# Fitting a minibinder to an archaeal UPF0145 protein

The target is AYL31_009190, a UPF0145 protein from unclassified Candidatus Bathyarchaeota. Its binding site is a stretch of strands bordered by helices and loops, which a 64-residue minibinder meets with two helices.

Target sequence: MARDRDRAEEEKIIEQLERGTCTFPVVTMPYVPGYEIVRVIGPVYGLTVRARGFGGQMAATIETLVGGEITAYTSECIKARNESLARLILNAKKMGANAVVKVDFETSGTPAIMIFSAYGTAVIIKPAGETRPQETEAKA

Starting binder: QEKITEEELEEALEALAKQMQRFFRLLKKFGKKGPISPKIALIQLQEFLEGREEILEIYEASQQ

Here is the predicted structure of the unmutated complex.
Amino acid sequence: MARDRDRAEEEKIIEQLERGTCTFPVVTMPYVPGYEIVRVIGPVYGLTVRARGFGGQMAATIETLVGGEITAYTSECIKARNESLARLILNAKKMGANAVVKVDFETSGTPAIMIFSAYGTAVIIKPAGETRPQETEAKA
Amino acid sequence: QEKITEEELEEALEALAKQMQRFFRLLKKFGKKGPISPKIALIQLQEFLEGREEILEIYEASQQ
């Protein structure tokens, strides 16, 4: 099913994000340093939903942000943000983008059902600078 | 504490709906600068529908 293919690609992106090997630019700034935006595609979102029990004691964890339970909650929140970020990247790629700028994150919903969102502007970028000399050899 | 209430479900669905409304408001603002691609709307509608399905699955699982 098409959903299963998306999940496989999502998991690959998650691994790349965790390893620091993801080459798809996602930035909080309105531009990617060293690049020019040649086309703005539009707004893009990635969402992840988490249940009560996520990272332990969700509501109590906020009130007791001291000690070891803080570490477990923080770790699970990071995983949720990475998953939402991977979905953001996947959706941007489907739109034909090669970068997302003005990325921001939002947590919403309730302590029982939390929604982690990543959102930004999907764009097409190219390296900044002069026109490169044309080279007919394109093999890399 | 495993059981999610209908109120908690409704609040989560409302939160998701507010994000969807914000997306379309942003898309409308973008459309004032040029033609809106239906592909963008469809991709993001699917994302929001999947989020809704995930919320419902979490709720249903909590009822078992």

The target's strands present Pro43, Tyr45, Leu47 and Ile113 alongside the polar Ser108 and Ser117, while a helix adds Asn91, Lys94 and Met95.

All structures and binding outcomes here are computed, and none has been measured. Each round modifies the baseline, the best design so far. Residues belong to the binder unless identified as the target's.

## 1. Gln19→Asn

Gln19, in helix 1, hydrogen-bonds to target Ser108 and Ser117. Does Gln19→Asn strengthen binding?

Prediction: No, binding stays about the same, and the baseline stands.

The shorter amide keeps these bonds and adds packing and a backbone hydrogen bond with target Tyr45, to no evident benefit.

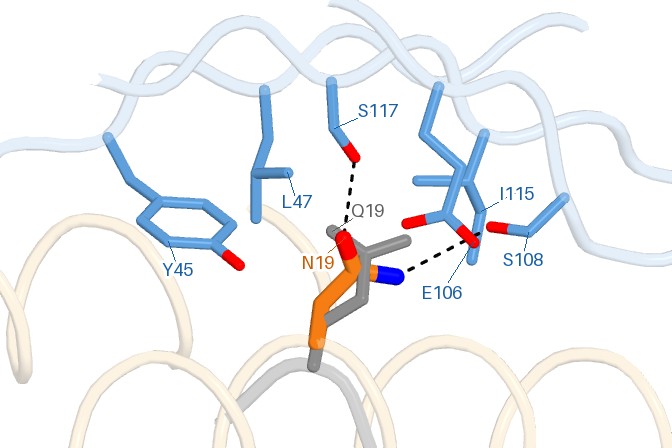
Gln19→Asn, with the old side chain gray, the new one orange, and target residues including Tyr45, Ser108 and Ser117 blue. Dashes in these pictures mark polar contacts in a single prediction; the text counts only contacts that most of the models share.

## 2. Gln44→Met

Gln44, in helix 2, lies against target Val44, Tyr45 and Met95 and hydrogen-bonds to that tyrosine's backbone. Would skipping Gln44→Met mean missing a better binder?

Prediction: No, drop it; binding declines sharply.

The variant cannot be placed reliably on the target. Methionine cannot make glutamine's hydrogen bond, which this particular design may need to stay seated.

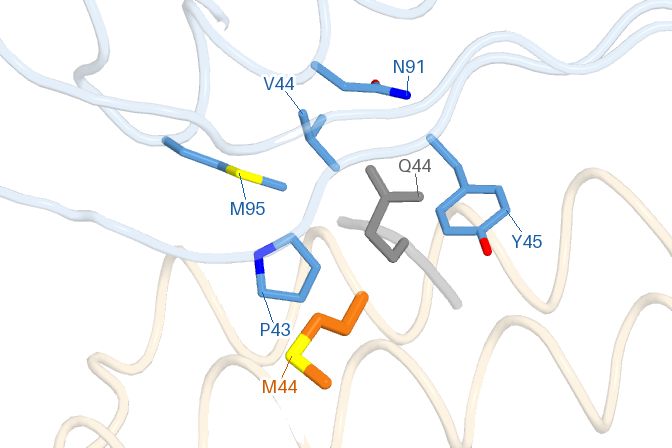
Gln44→Met, laid onto the earlier design's pose, near target Val44, Tyr45 and Met95.

## 3. Ile40→Val and Gly51→Trp

In helix 2, Ile40 touches target Ile41 and Met95, while Gly51 grazes target Val49. What's the likely effect of Ile40→Val with Gly51→Trp?

Prediction: Likely a gain in binding. Both changes enter the baseline.

Val40 keeps the same partners. Trp51 covers target Tyr45, Gly46 and Leu47 and hydrogen-bonds to that leucine's backbone, which Glu47 releases. Leu16 now reaches target Leu47, and Gln19 trades its bond to target Ser108 for bonding to target Tyr45. The large ring plausibly fills space that glycine leaves empty, though neither change is tested alone.

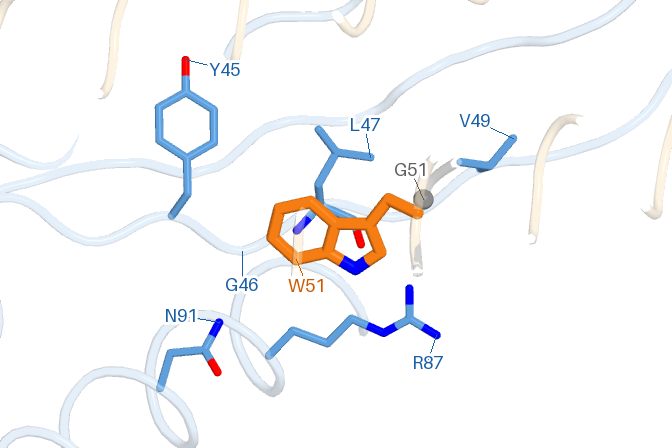
Gly51→Trp beside target Tyr45, Gly46 and Leu47.

## 4. Glu11→Met and Val40→Phe

Glu11, in helix 1, rests on target Thr110, and Val40 on target Ile41 and Met95. Should Glu11→Met with Val40→Phe bind worse than the baseline?

Prediction: Yes, worse, so neither is kept.

Both positions retain their partners, but Ile43 loses target Asn91. The bulky phenylalanine may nudge helix 2, although Met11 could also be responsible.

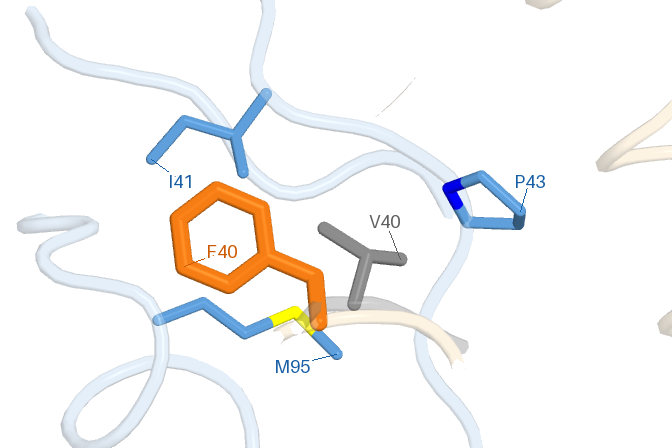
Val40→Phe near target Ile41, Pro43 and Met95.

## 5. Phe48→Ile

Phe48, in helix 2, sits against target Tyr45. Weaker or stronger: the binder with Phe48→Ile?

Prediction: Much weaker. Phe48 stays.

Ile48 only brushes target Leu47, and Gln19 stops hydrogen-bonding to target Tyr45. Leu16 shifts to target Ile115, while Glu47 returns to target Leu47. A smaller, branched side chain apparently cannot support the packing that the flat ring organizes.

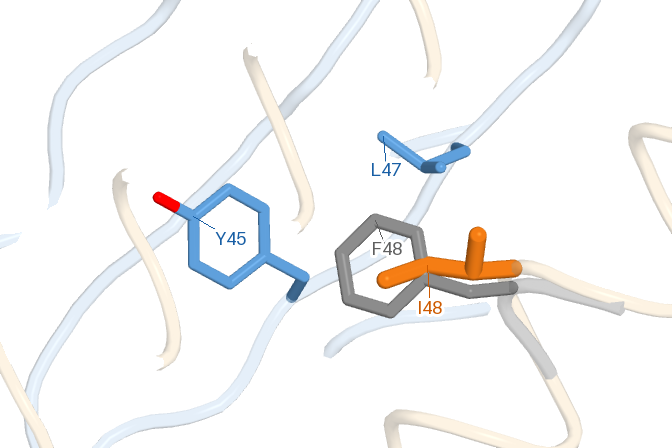
Phe48→Ile beside target Tyr45 and Leu47.

## 6. Lys3→Asp

Lys3, in the opening loop, hardly reaches target Arg52. Does Lys3→Asp strengthen binding?

Prediction: No, binding stays about the same, and Lys3 remains.

A negative charge might attract arginine, but Asp3 makes no lasting target contact, probably because it sits too far away.

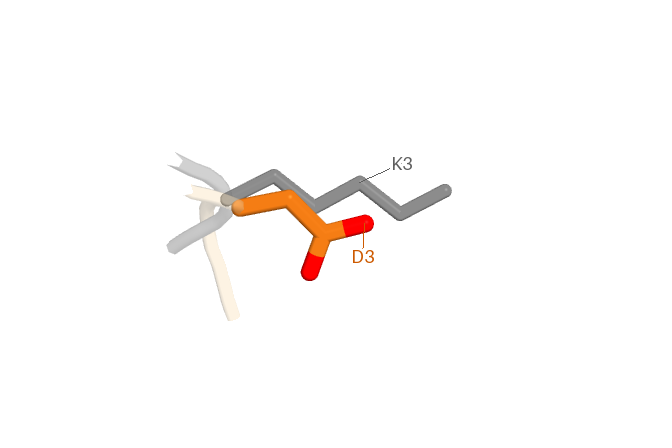
Lys3→Asp, with no target residue close enough to draw.

## 7. Leu27→Gln

Leu27, in helix 1, leans on target Pro43. Would passing over Leu27→Gln cost us a better binder?

Prediction: No, leave it out; binding declines.

Gln27 still touches the proline, but Ile43 loses target Asn91. A polar amide is probably a poorer match for proline's nonpolar ring.

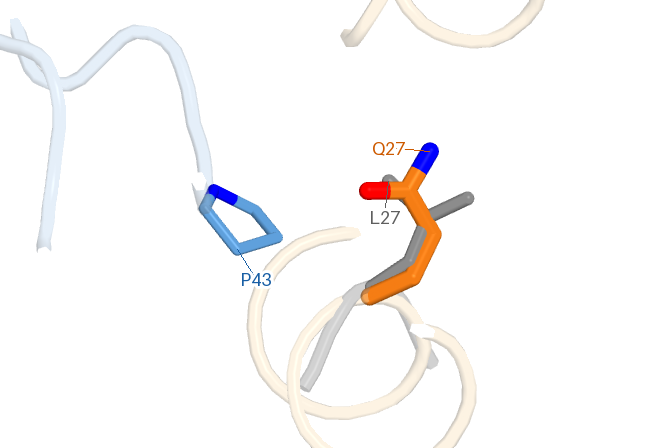
Leu27→Gln next to target Pro43.

## 8. Lys3→Glu

Lys3 has only a glancing contact with target Arg52. What's the likely effect of Lys3→Glu?

Prediction: Likely no real change, so the baseline holds.

Glu3 merely grazes the same arginine, suggesting that charge matters little at this loop position.

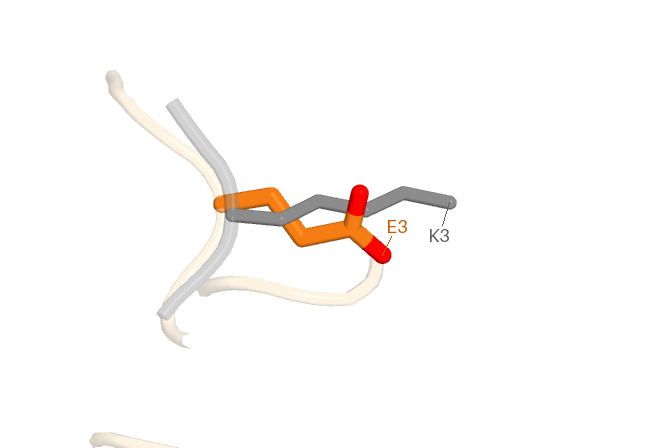
Lys3→Glu, with no target residue near enough to show.

## 9. Gln19→Asn

Gln19 now touches target Tyr45 and Leu47 and hydrogen-bonds to target Tyr45 and Ser117. Should Gln19→Asn bind worse than this baseline?

Prediction: No, it should bind better. Asn19 joins the baseline.

Asn19 keeps the packing and hydrogen-bonds to target Tyr45, Ser108 and Ser117, though the backbone bond to the tyrosine goes and Val40 loses target Ile41. The same change is neutral in round 1, so the shorter amide seems to pay off in the setting created by Val40 and Trp51.

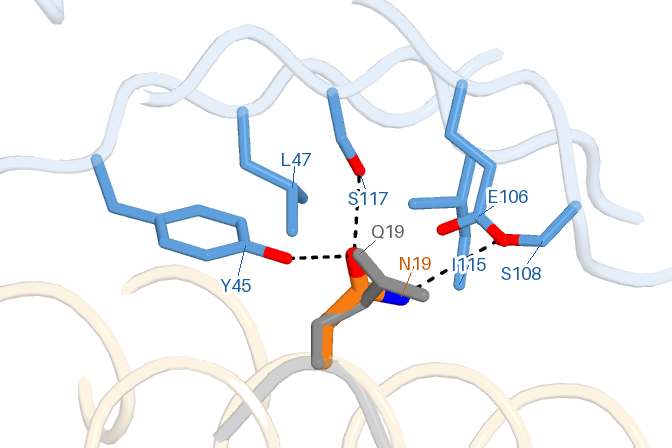
Gln19→Asn among target Tyr45, Leu47, Ser108 and Ser117.

## 10. Ile36→Gln and Glu47→His

Ile36, in a loop, skims target Ile41, while Glu47, in helix 2, rests on target Asn91. Weaker or stronger: Ile36→Gln with Glu47→His?

Prediction: Weaker. Both are discarded.

Gln36 has no stable partner. His47 adds a hydrogen bond to target Asn91, but Ile43 loses target Asn91, Lys94 and Met95. That lost packing may outweigh the bond, and either change could cause it.

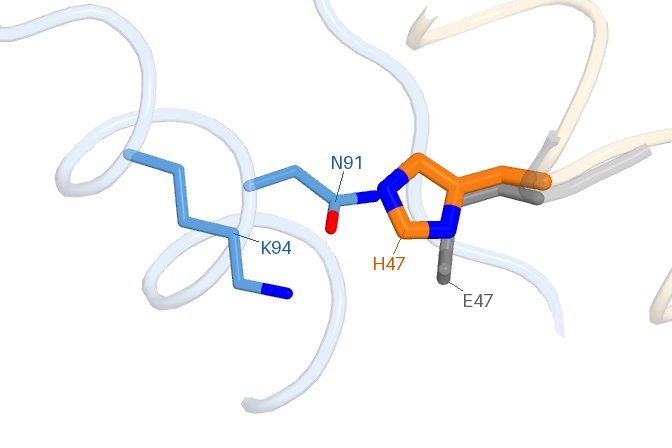
Glu47→His near target Asn91 and Lys94.

## 11. Gln44→Met

Gln44 still contacts target Val44, Tyr45 and Met95, bonding to the tyrosine's backbone. Does Gln44→Met strengthen this baseline's binding?

Prediction: No, it stays about the same. Gln44 is retained.

Met44 gives up the bond but keeps the packing and reaches target Asn91. Val40 regains target Ile41, while Glu50 loses its salt bridge to target Arg3. The changes adopted since round 2 seem to make glutamine's bond dispensable.

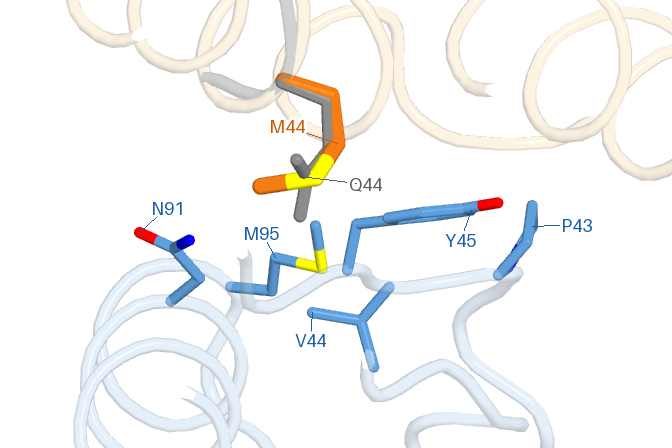
Gln44→Met beside target Val44, Tyr45, Asn91 and Met95.

## 12. Leu26→Val and Leu27→Met

Both helix 1 leucines press on target Pro43. Would skipping Leu26→Val with Leu27→Met mean missing a better binder?

Prediction: No, drop the pair; binding falls steeply.

Both replacements still touch the proline, yet Leu16 and Asn19 lose target Leu47, and Asn19 loses its bond to target Tyr45. Altered side-chain shapes, or valine's weaker helix preference, may shift helix 1. The individual effects cannot be separated.

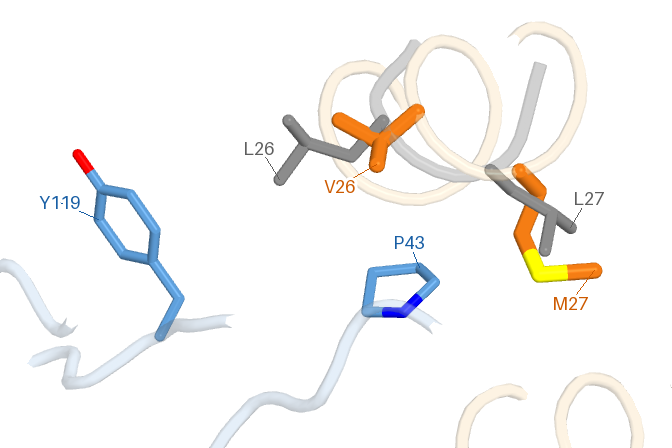
Leu26→Val and Leu27→Met near target Pro43 and Tyr119.

## 13. Ala12→Leu

Ala12, in helix 1, nestles against target Ile113. What's the likely effect of Ala12→Leu?

Prediction: Likely a loss in binding. Ala12 stays.

Leu12 additionally reaches target Ile115, but Glu8 loses target Ala112 and its salt bridge to target Arg52, and Asn19 loses its bond to target Ser108. The extra bulk may wedge the helix outward.

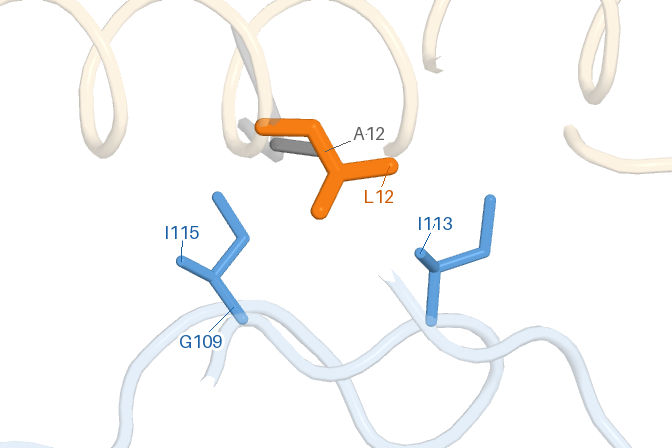
Ala12→Leu beside target Gly109, Ile113 and Ile115.

## 14. Glu50→Leu

Glu50, in helix 2, forms a salt bridge with target Arg3. Should Glu50→Leu bind worse than the baseline?

Prediction: No, about the same. Glu50 remains.

Leu50 lies against the arginine without pairing charges, suggesting that this salt bridge contributes little.

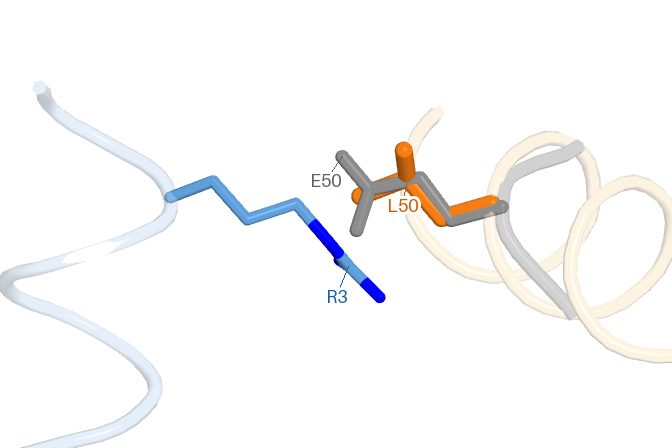
Glu50→Leu next to target Arg3.

## 15. Glu47→His

Glu47 sits against target Asn91. Weaker or stronger: the binder with Glu47→His alone?

Prediction: Weaker, so Glu47 stays.

His47 again hydrogen-bonds to target Asn91, while Ile43 loses that residue and Glu50 loses its salt bridge. Histidine alone is enough to lower predicted binding, perhaps because its ring crowds neighboring side chains.

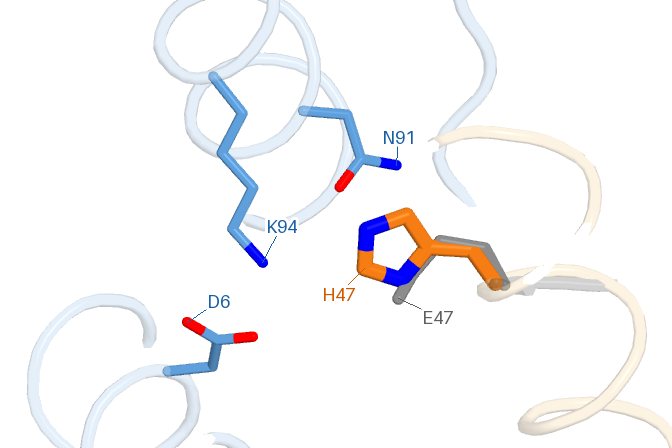
Glu47→His near target Asp6, Asn91 and Lys94.

## 16. Gln44→Met and Gln46→Glu

Gln44 touches target Val44, Tyr45 and Met95, while Gln46, also in helix 2, has no regular target partner. Does Gln44→Met with Gln46→Glu strengthen binding?

Prediction: No, binding stays about the same. Neither is adopted.

Met44 again exchanges the backbone bond for contact with target Asn91. Glu46 stays off the interface, which probably explains the resemblance to round 11.

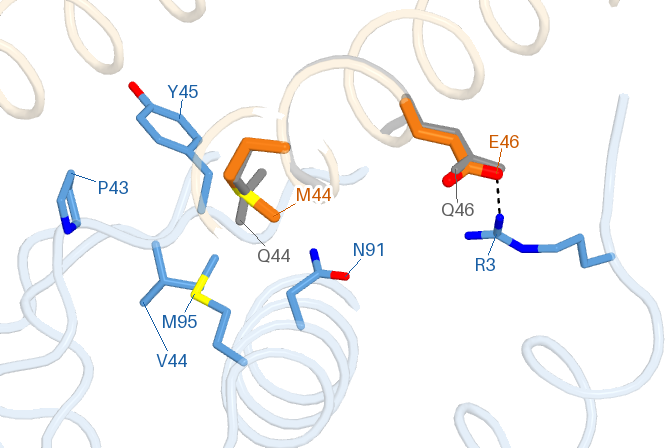
Gln44→Met and Gln46→Glu with target Arg3, Tyr45, Asn91 and Met95.

## What this target wants

The best design carries Gln19→Asn, Ile40→Val and Gly51→Trp. Its interface is confidently modelled, and it is predicted to bind better than the start.

Final binder: QEKITEEELEEALEALAKNMQRFFRLLKKFGKKGPISPKVALIQLQEFLEWREEILEIYEASQQ

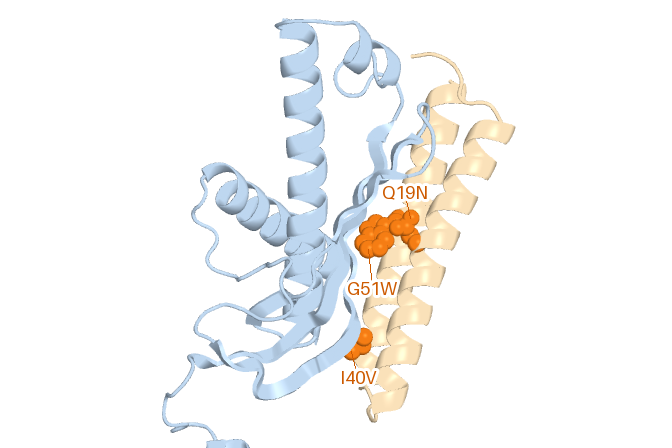
The final complex, with the target pale blue, the binder pale orange and side chains that differ from the start as orange spheres.

The predictions favor aromatic rings around target Tyr45: Phe48, and Trp51 as introduced alongside Val40. In that setting, they prefer a short amide at position 19, bonding to target Tyr45, Ser108 and Ser117. Glutamine is the safer choice at 44, since methionine is tolerated only in the improved design.

They also favor leucines at 26 and 27 over target Pro43, a small alanine at 12 against target Ile113, and glutamate over histidine at 47. Charge at positions 3, 46 and 50 appears to matter little.

The changes to avoid, by these predictions, are removing the ring at 48, putting a polar group at 27, enlarging 12, and pairing Met11 with Phe40 or Val26 with Met27. A new contact seems worth little when it unseats its neighbors.